The target is ribosomal silencing factor RsfS from Acidobacteriota: MKENSSIKEKALHPEQLKRERPAGSSGASAPGSTEECGGELDERICTALRSASDKKALDLVVLDLRAIASFTDYFLITSGTNPRQVQAIADEIVEQLKKQGTRAARVEGYSTAEWVLVDYGDFVVHVFEEKSRRFYDLERLWRDAARVELPPEFAPAGDSSLRKES

The starting design is a 68-residue minibinder: PTVEEVKRAARLGLHELHREYARKLEELREKGELSDEAAERVVREIMRKIRRLNEVARRMLAEARAAQ

Backbone model:
């Protein structure tokens, strides 16, 4: 009888995650985290990283531009494998940040989805179609910027795939 | 101009360069000349302009900070 239950995890929605304002969520000055999304990263950037990861974005990178006095403080760069996934990544980032009260100032390139730029002022998000990413060379243009070390959950999931067995 | 005004102007320049990129690709498409190689040339041109935009912005930011 039953159930099917499905292990299709219940669709856990973001609303359950909106706990407190990120900036004050811990107060701990030491980064001790085993699961923390970068104790030094702005929570808005963390939300963008989680949103992109939830849509299976590839090659997530955050560049810290503050030390080189650029026109924004951070770039978040990632890829999708096709235009629809690029759009889905950008949509999820925009939607989840909007739920936290952060609105994009401008979006470029959404309809063709080869390179989508979402401007938040003090950080800018770039979502590229994978086949084009190497041509844009954006990471090399800012090679002097420090790369922010990202928590492991944003790295490719090669090894962790073993736990879901079959 | 203040540091914030310089940053905002430079970001507007980035958006304008992205729009130039989009127009150039659309022009190639309309002429039936859009190929991977042609797109690559457009992208390289735009990236050079973005590099120059960043260099100019950094100098203007340094001047704005020195004037404060």
């Amino acid at each position: 009888m039953k159930e099917n239950s499905s292990i299709k995890e219940k669709a856990l929605h973001p609303e359950q995650l909106k706990r407190e304002r990120p900036a004050g969520s811990s107060g701990a000055s030491a980064p001790g985290s085993t699961e923390e999304c970068g104790g030094e990263l702005d929570e808005r950037i963390c939300t963008a990283l989680r949103s992109a990861s939830d849509k299976k974005a590839l090659d997530l990178v955050v560049l810290d531009l503050r030390a080189i006095a650029s026109f924004t403080d951070y770039f978040l760069i990632t890829s999708g494998t096709n235009p629809r996934q690029v759009q889905a990544i950008a949509d999820e980032i925009v939607e989840q940040l909007k739920k936290q009260g952060t609105r994009a100032a401008r979006v470029e390139g959404y309809s063709t989805a080869e390179w989508v730029l979402v401007d938040y002022g003090d950080f800018v998000v770039h979502v590229f179609e994978e086949k084009s990413r190497r041509f844009y060379d954006l990471e090399r243009l800012w090679r002097d910027a420090a790369r922010v070390e990202l928590p492991p959950e944003f790295a490719p999931a090669g090894d962790s795939s073993l736990r879901k067995e079959s | 101009p203040t540091v914030e005004e310089v940053k905002r102007a430079a970001r507007l320049g980035l958006h304008e360069l992205h729009r130039e990129y989009a127009r150039k690709l659309e022009e190639l498409r309309e002429k039936g000349e859009l190929s991977d190689e042609a797109a690559e040339r457009v992208v390289r041109e735009i990236m050079r302009k973005i590099r120059r935009l960043n260099e100019v912005a950094r100098r203007m930011l340094a001047e704005a900070r020195a004037a404060q």

The site on RsfS includes a loop carrying S70 and F71, strands bearing W115 and L117 beside the charged R106, E108 and D119, and a helical stretch with F135, Y136, L141 and W142. The binder lays two helices across this surface. All structures and binding outcomes here are computational estimates, and none has been measured.

Q: What does Y21F, in the binder's first helix, do to the starting design?

A: Predicted affinity decreases. Binder Y21 hydrogen-bonds to target E114 and Y136 and rests against W115 and Y136, whereas phenylalanine keeps only the W115 contact. The missing hydroxyl probably accounts for the loss. The starting design remains the running best.

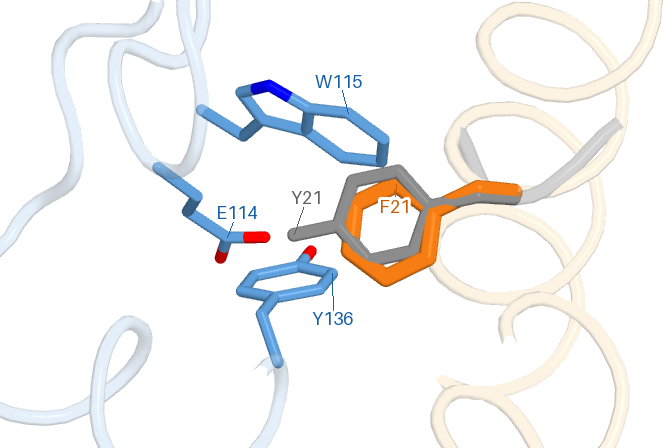
Y21F is shown with target E114, W115 and Y136, with the old side chain in gray, the new one in orange and target residues in blue. The close-ups each come from a single predicted structure, whose polar contacts are dashed; some don't hold up in repeat predictions, and the text doesn't count them.

Q: How does L12K, which adds a positive charge to the first helix, fare?

A: It is predicted to be tolerated, with no gain, and is not kept. The leucine only grazes target R106, and the lysine finds no lasting partner. Elsewhere, binder R58 gains contact with target A69, while binder R19 stops packing against target E108.

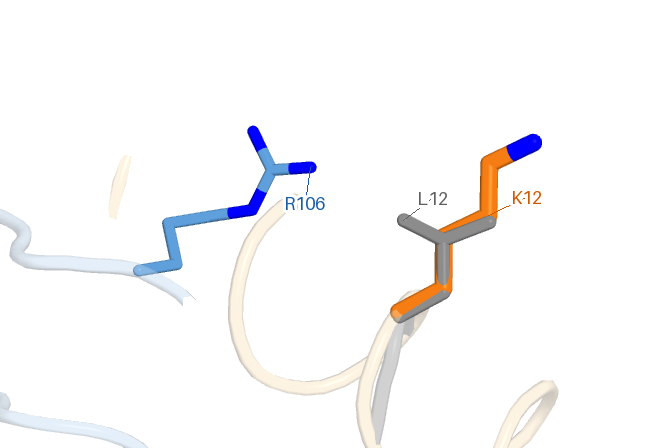
L12K is shown with target R106.

Q: What happens with N54L, in the second helix?

A: Computed binding goes down sharply, and the candidate is set aside. Binder N54 hydrogen-bonds to target S70 and lies against F71 and W142. Leucine keeps both aromatic neighbors but loses the bond, and a new contact between binder I50 and target W115 does not compensate. A purely hydrophobic side chain may be a poor match for the polar groups of this target loop.

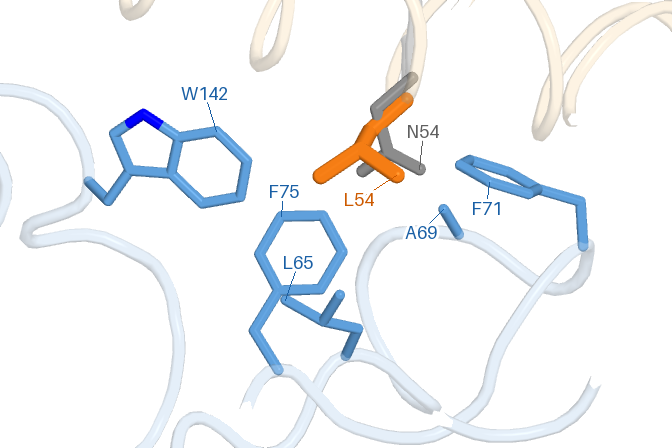
N54L is shown with target L65, A69, F71, F75 and W142, with the old binder laid onto the new pose.

Q: And N54D, at the same position?

A: This candidate is predicted to bind more tightly and becomes the running best. Aspartate retains the contacts with target S70, F71 and W142 and adds a hydrogen bond to W142. A carboxylate can accept bonds from both a serine hydroxyl and a tryptophan NH, which may explain the gain.

The binder also shifts. Its I46 and I50 reach target W115, its R51 moves its packing from target L141 to W142, and its L61 leaves target S70.

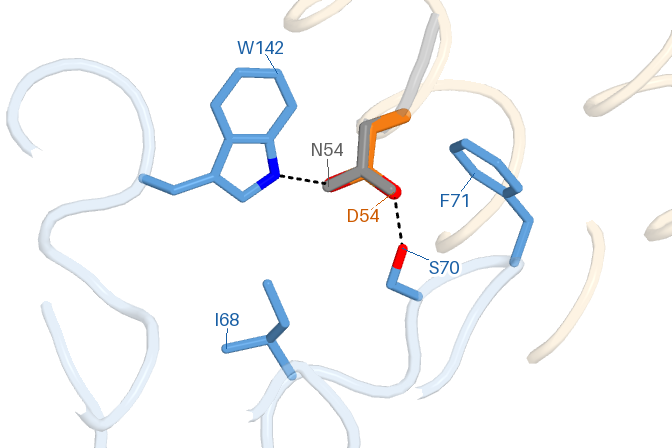
N54D is shown with target I68, S70, F71 and W142, with the old binder superimposed on the new pose.

Q: With N54D carried forward, what does E33L do in the loop between the binder's helices?

A: The modelled interface deteriorates greatly, so the change is dropped. Neither side chain holds a contact with the target. As the pose moves, binder I46 loses target W115, and binder R51 loses both target W142 and a hydrogen bond to the L141 backbone. Binder R11 gains a bond to the backbone of target F71. The contacts do not explain why a loop change sets this off.

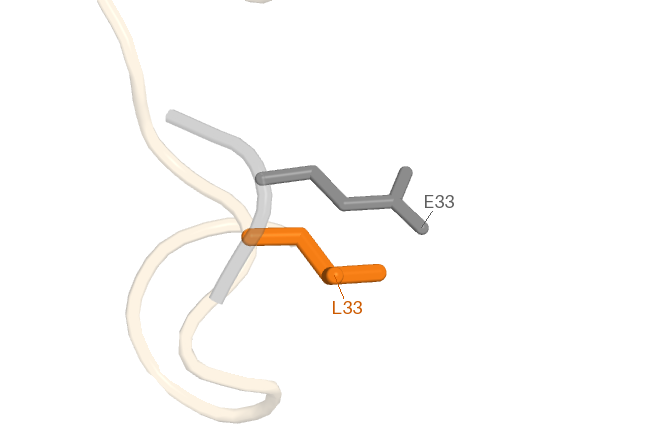
E33L is shown, with no target residue close enough to draw.

Q: What comes of V56L, a slightly larger side chain in the second helix?

A: Predicted affinity increases, making N54D+V56L the running best. The valine touches target P14, Q16 and L17, near the target's N terminus and outside the main site, while the leucine has no consistent partner.

The binder settles differently. Its L14 trades target L117 for F75 and W142, its H15 trades packing against target R106 for L117, and its K7 leaves target F71. The benefit may therefore be indirect, arising from how the first helix sits among the target's aromatic rings.

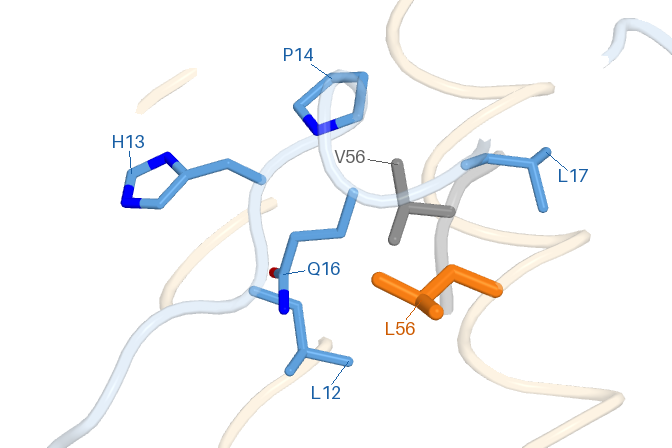
V56L is shown with target L12, H13, P14, Q16 and L17.

Q: How does the running best respond to A9I, in the first helix?

A: The change is predicted to be severely damaging and is not adopted. Neither alanine nor isoleucine engages the target, yet the pose shifts, and binder L14, H15 and H18 lose contact with target F75, V124 and W142, respectively. The bulkier side chain may disturb the seating of the helix, though no direct contact shows how.

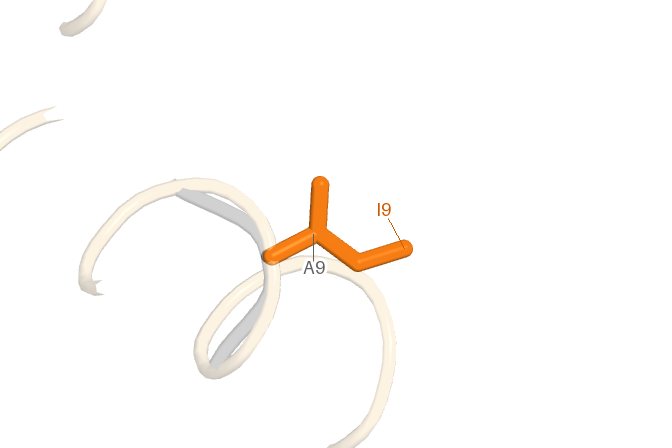
A9I is shown with the old binder overlaid on the new pose and no target residue near enough to draw.

Q: What about L12V, also in the first helix?

A: Computed binding stays about level, and the running best stands. In this pose binder L12 rests against target R106, which the shorter valine only brushes. Together with the earlier lysine result, this suggests that the contact contributes little.

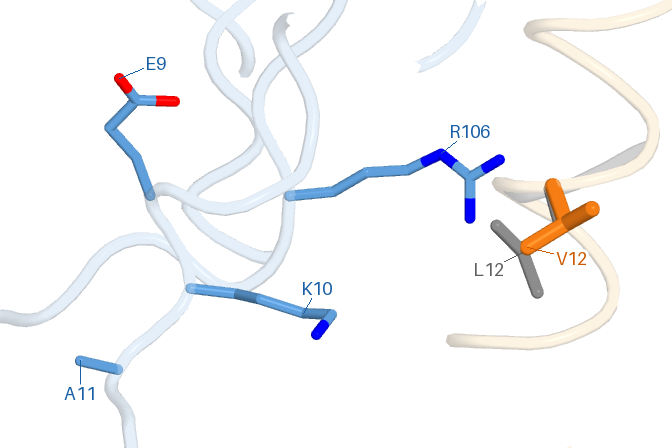
L12V is shown with target E9, K10, A11 and R106.

Q: What is the effect of D36E, near the start of the second helix?

A: Predicted affinity is essentially unchanged, so D36 stays. Both acids form a salt bridge and a backbone hydrogen bond with target R140. The long, flexible arginine can presumably accommodate either length of side chain.

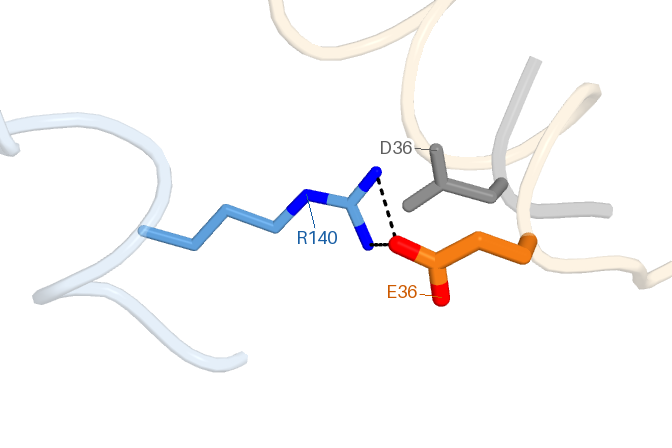
D36E is shown with target R140.

Q: How does H15S, midway along the first helix, turn out?

A: The modelled interface holds about steady, and the change is not carried forward. Binder H15 lies against target L117, D119 and V124 and hydrogen-bonds to D119. Serine gives these up and bonds to target R106 instead, while a shift in pose returns binder K7 to target F71. The new contacts may offset the lost ones.

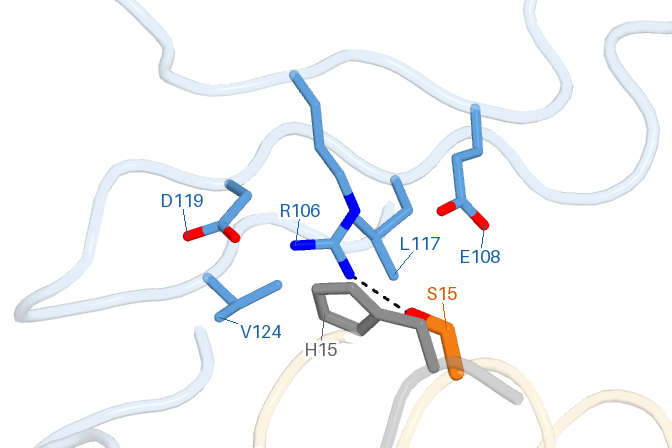
H15S is shown with target R106, E108, L117, D119 and V124.

Q: What does L14I do at the neighboring binder position?

A: It is predicted to be tolerated, without displacing the running best. Leucine reaches target F71, F75 and W142, but isoleucine, which branches closer to the backbone, reaches only F71. Binder A10 and D54 also lose their contacts with that ring. The contacts leave it unclear why the thinner packing costs so little.

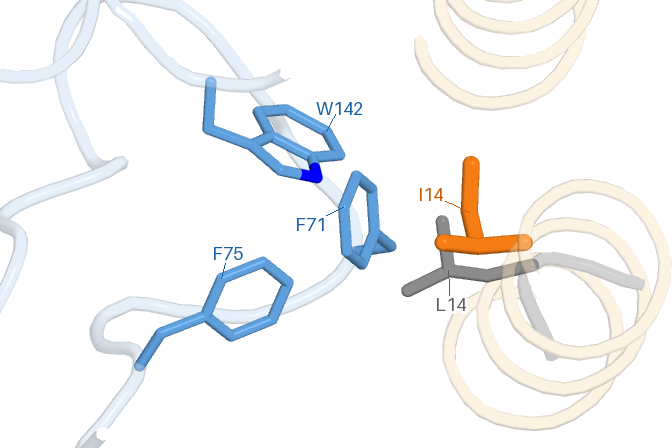
L14I is shown with target F71, F75 and W142.

Q: Back in the second helix, what follows from D54T?

A: Computed binding hardly moves, and D54 is retained. In the current pose the aspartate touches target A69 and F71 and hydrogen-bonds to both the side chain and backbone of S70. Threonine keeps only A69, while binder K7, L56 and L61 pick up target F71, L17 and S70, respectively.

The S70 bonds thus appear dispensable here, so losing one cannot be assumed to explain the leucine result. Across the variants, a compact polar side chain seems to be the preference, although leucine and threonine are tested in different backgrounds.

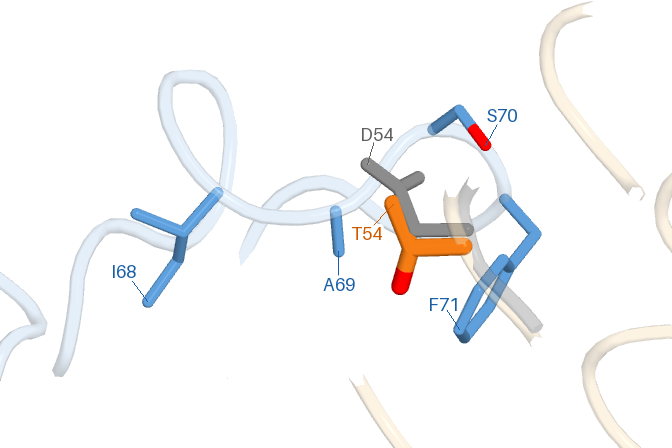
D54T is shown with target I68, A69, S70 and F71.

Q: How does A9T, in the first helix, compare with the running best?

A: The candidate is predicted to bind about equally well and is not kept. The pose shifts, but threonine, like alanine, makes no persistent target contact. Since threonine and isoleucine both branch near the backbone, the trouble with isoleucine more likely lies in its size or hydrophobicity than in branching alone.

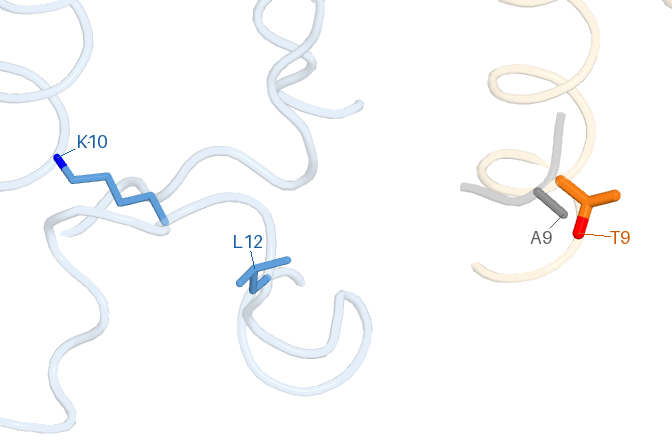
A9T is shown with target K10 and L12.

Q: What happens when R8F puts an aromatic ring on the first helix?

A: The modelled interface neither improves nor deteriorates appreciably, so R8 remains. The arginine has no regular partner on the target, whereas phenylalanine meets target A105 in a shifted pose. Touching so small a side chain outside the main site apparently adds little.

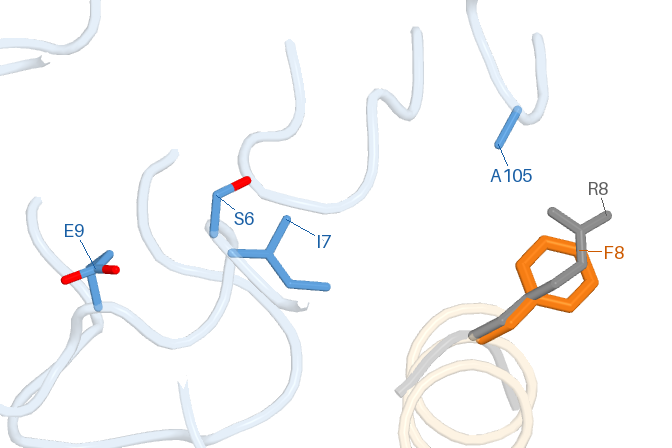
R8F is shown with target S6, I7, E9 and A105.

Q: What does R52V do in the second helix?

A: The candidate is predicted to bind far more weakly and is discarded. Neither residue stays in touch with the target, but the binder moves. Its R11, L12 and L14 lose packing against target D119, R106 and F75, respectively, while its K7, L14 and H15 regain target F71, L117 and R106.

This partly reverses the rearrangement seen with V56L. Valine favors helices less than arginine does and may unsettle the binder itself, but the contacts do not establish a cause.

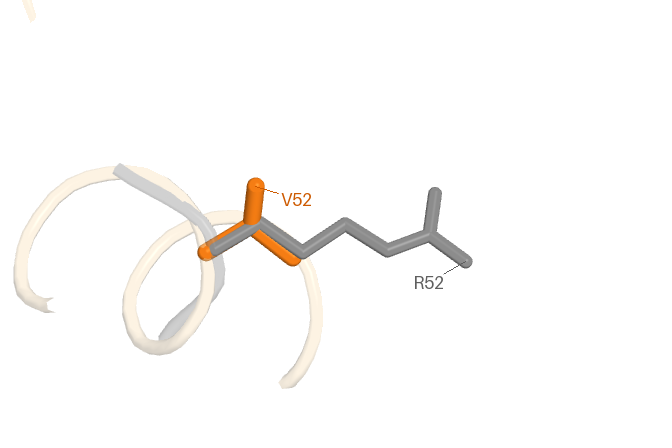
R52V is shown with the old binder laid onto the new pose and no target residue within drawing range.

Q: And R8A, which shortens a side chain on the first helix?

A: Predicted affinity is about the same, leaving the running best in place. Neither arginine nor alanine maintains a target contact. With phenylalanine also tolerated, this position appears permissive.

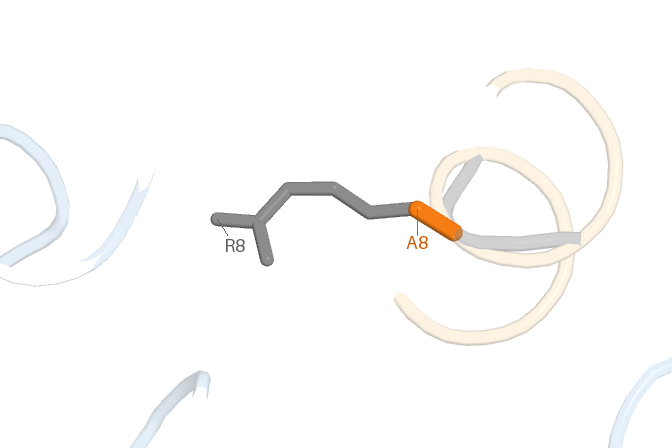
R8A is shown with the old binder superimposed on the new pose and no target residue close enough to include.

The best design overall is N54D+V56L: PTVEEVKRAARLGLHELHREYARKLEELREKGELSDEAAERVVREIMRKIRRLDELARRMLAEARAAQ

It is predicted to bind far more tightly than the starting design, and its interface is modelled with confidence.

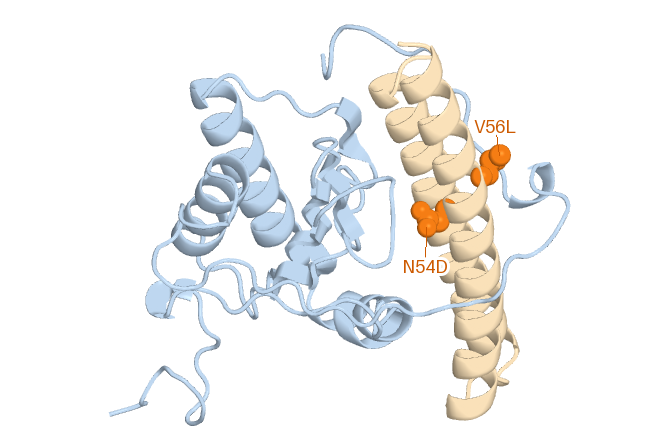
The whole final complex is shown with the target in pale blue, the binder in pale orange and the side chains that differ from the start as orange spheres.

The predictions favor a binder that covers the target's aromatic and hydrophobic residues with both helices. On the first helix, binder A10 and the aliphatic L14 meet target F71, with L14 also reaching F75 and W142. The ring of binder H18 sits among target F75, W115, L138 and W142, and binder A22 and L25 lie against target Y136. On the second helix, the hydrophobic V43, I46, M47 and I50 together cover target L141 and W142.

Complementary charges surround this core. Binder R11 and R19 pair with target D119 and E108, and binder D36 and E40 pair with target R140, with E40 also reaching R143. Most of these core and charged positions are never varied, so their roles rest on the modelled structure alone.

Among the binder positions tested, the predictions favor tyrosine over phenylalanine at 21, leucine over valine at 56, and a compact polar residue such as aspartate or threonine at 54. Positions 8 and 12 accept varied side chains, 14 accepts isoleucine, 15 accepts serine, and 36 takes either acid. The predictions argue against leucine at 54, and against isoleucine at 9, leucine at 33 and valine at 52, three hydrophobic replacements that make no lasting target contact yet shift the pose and sharply lower computed binding.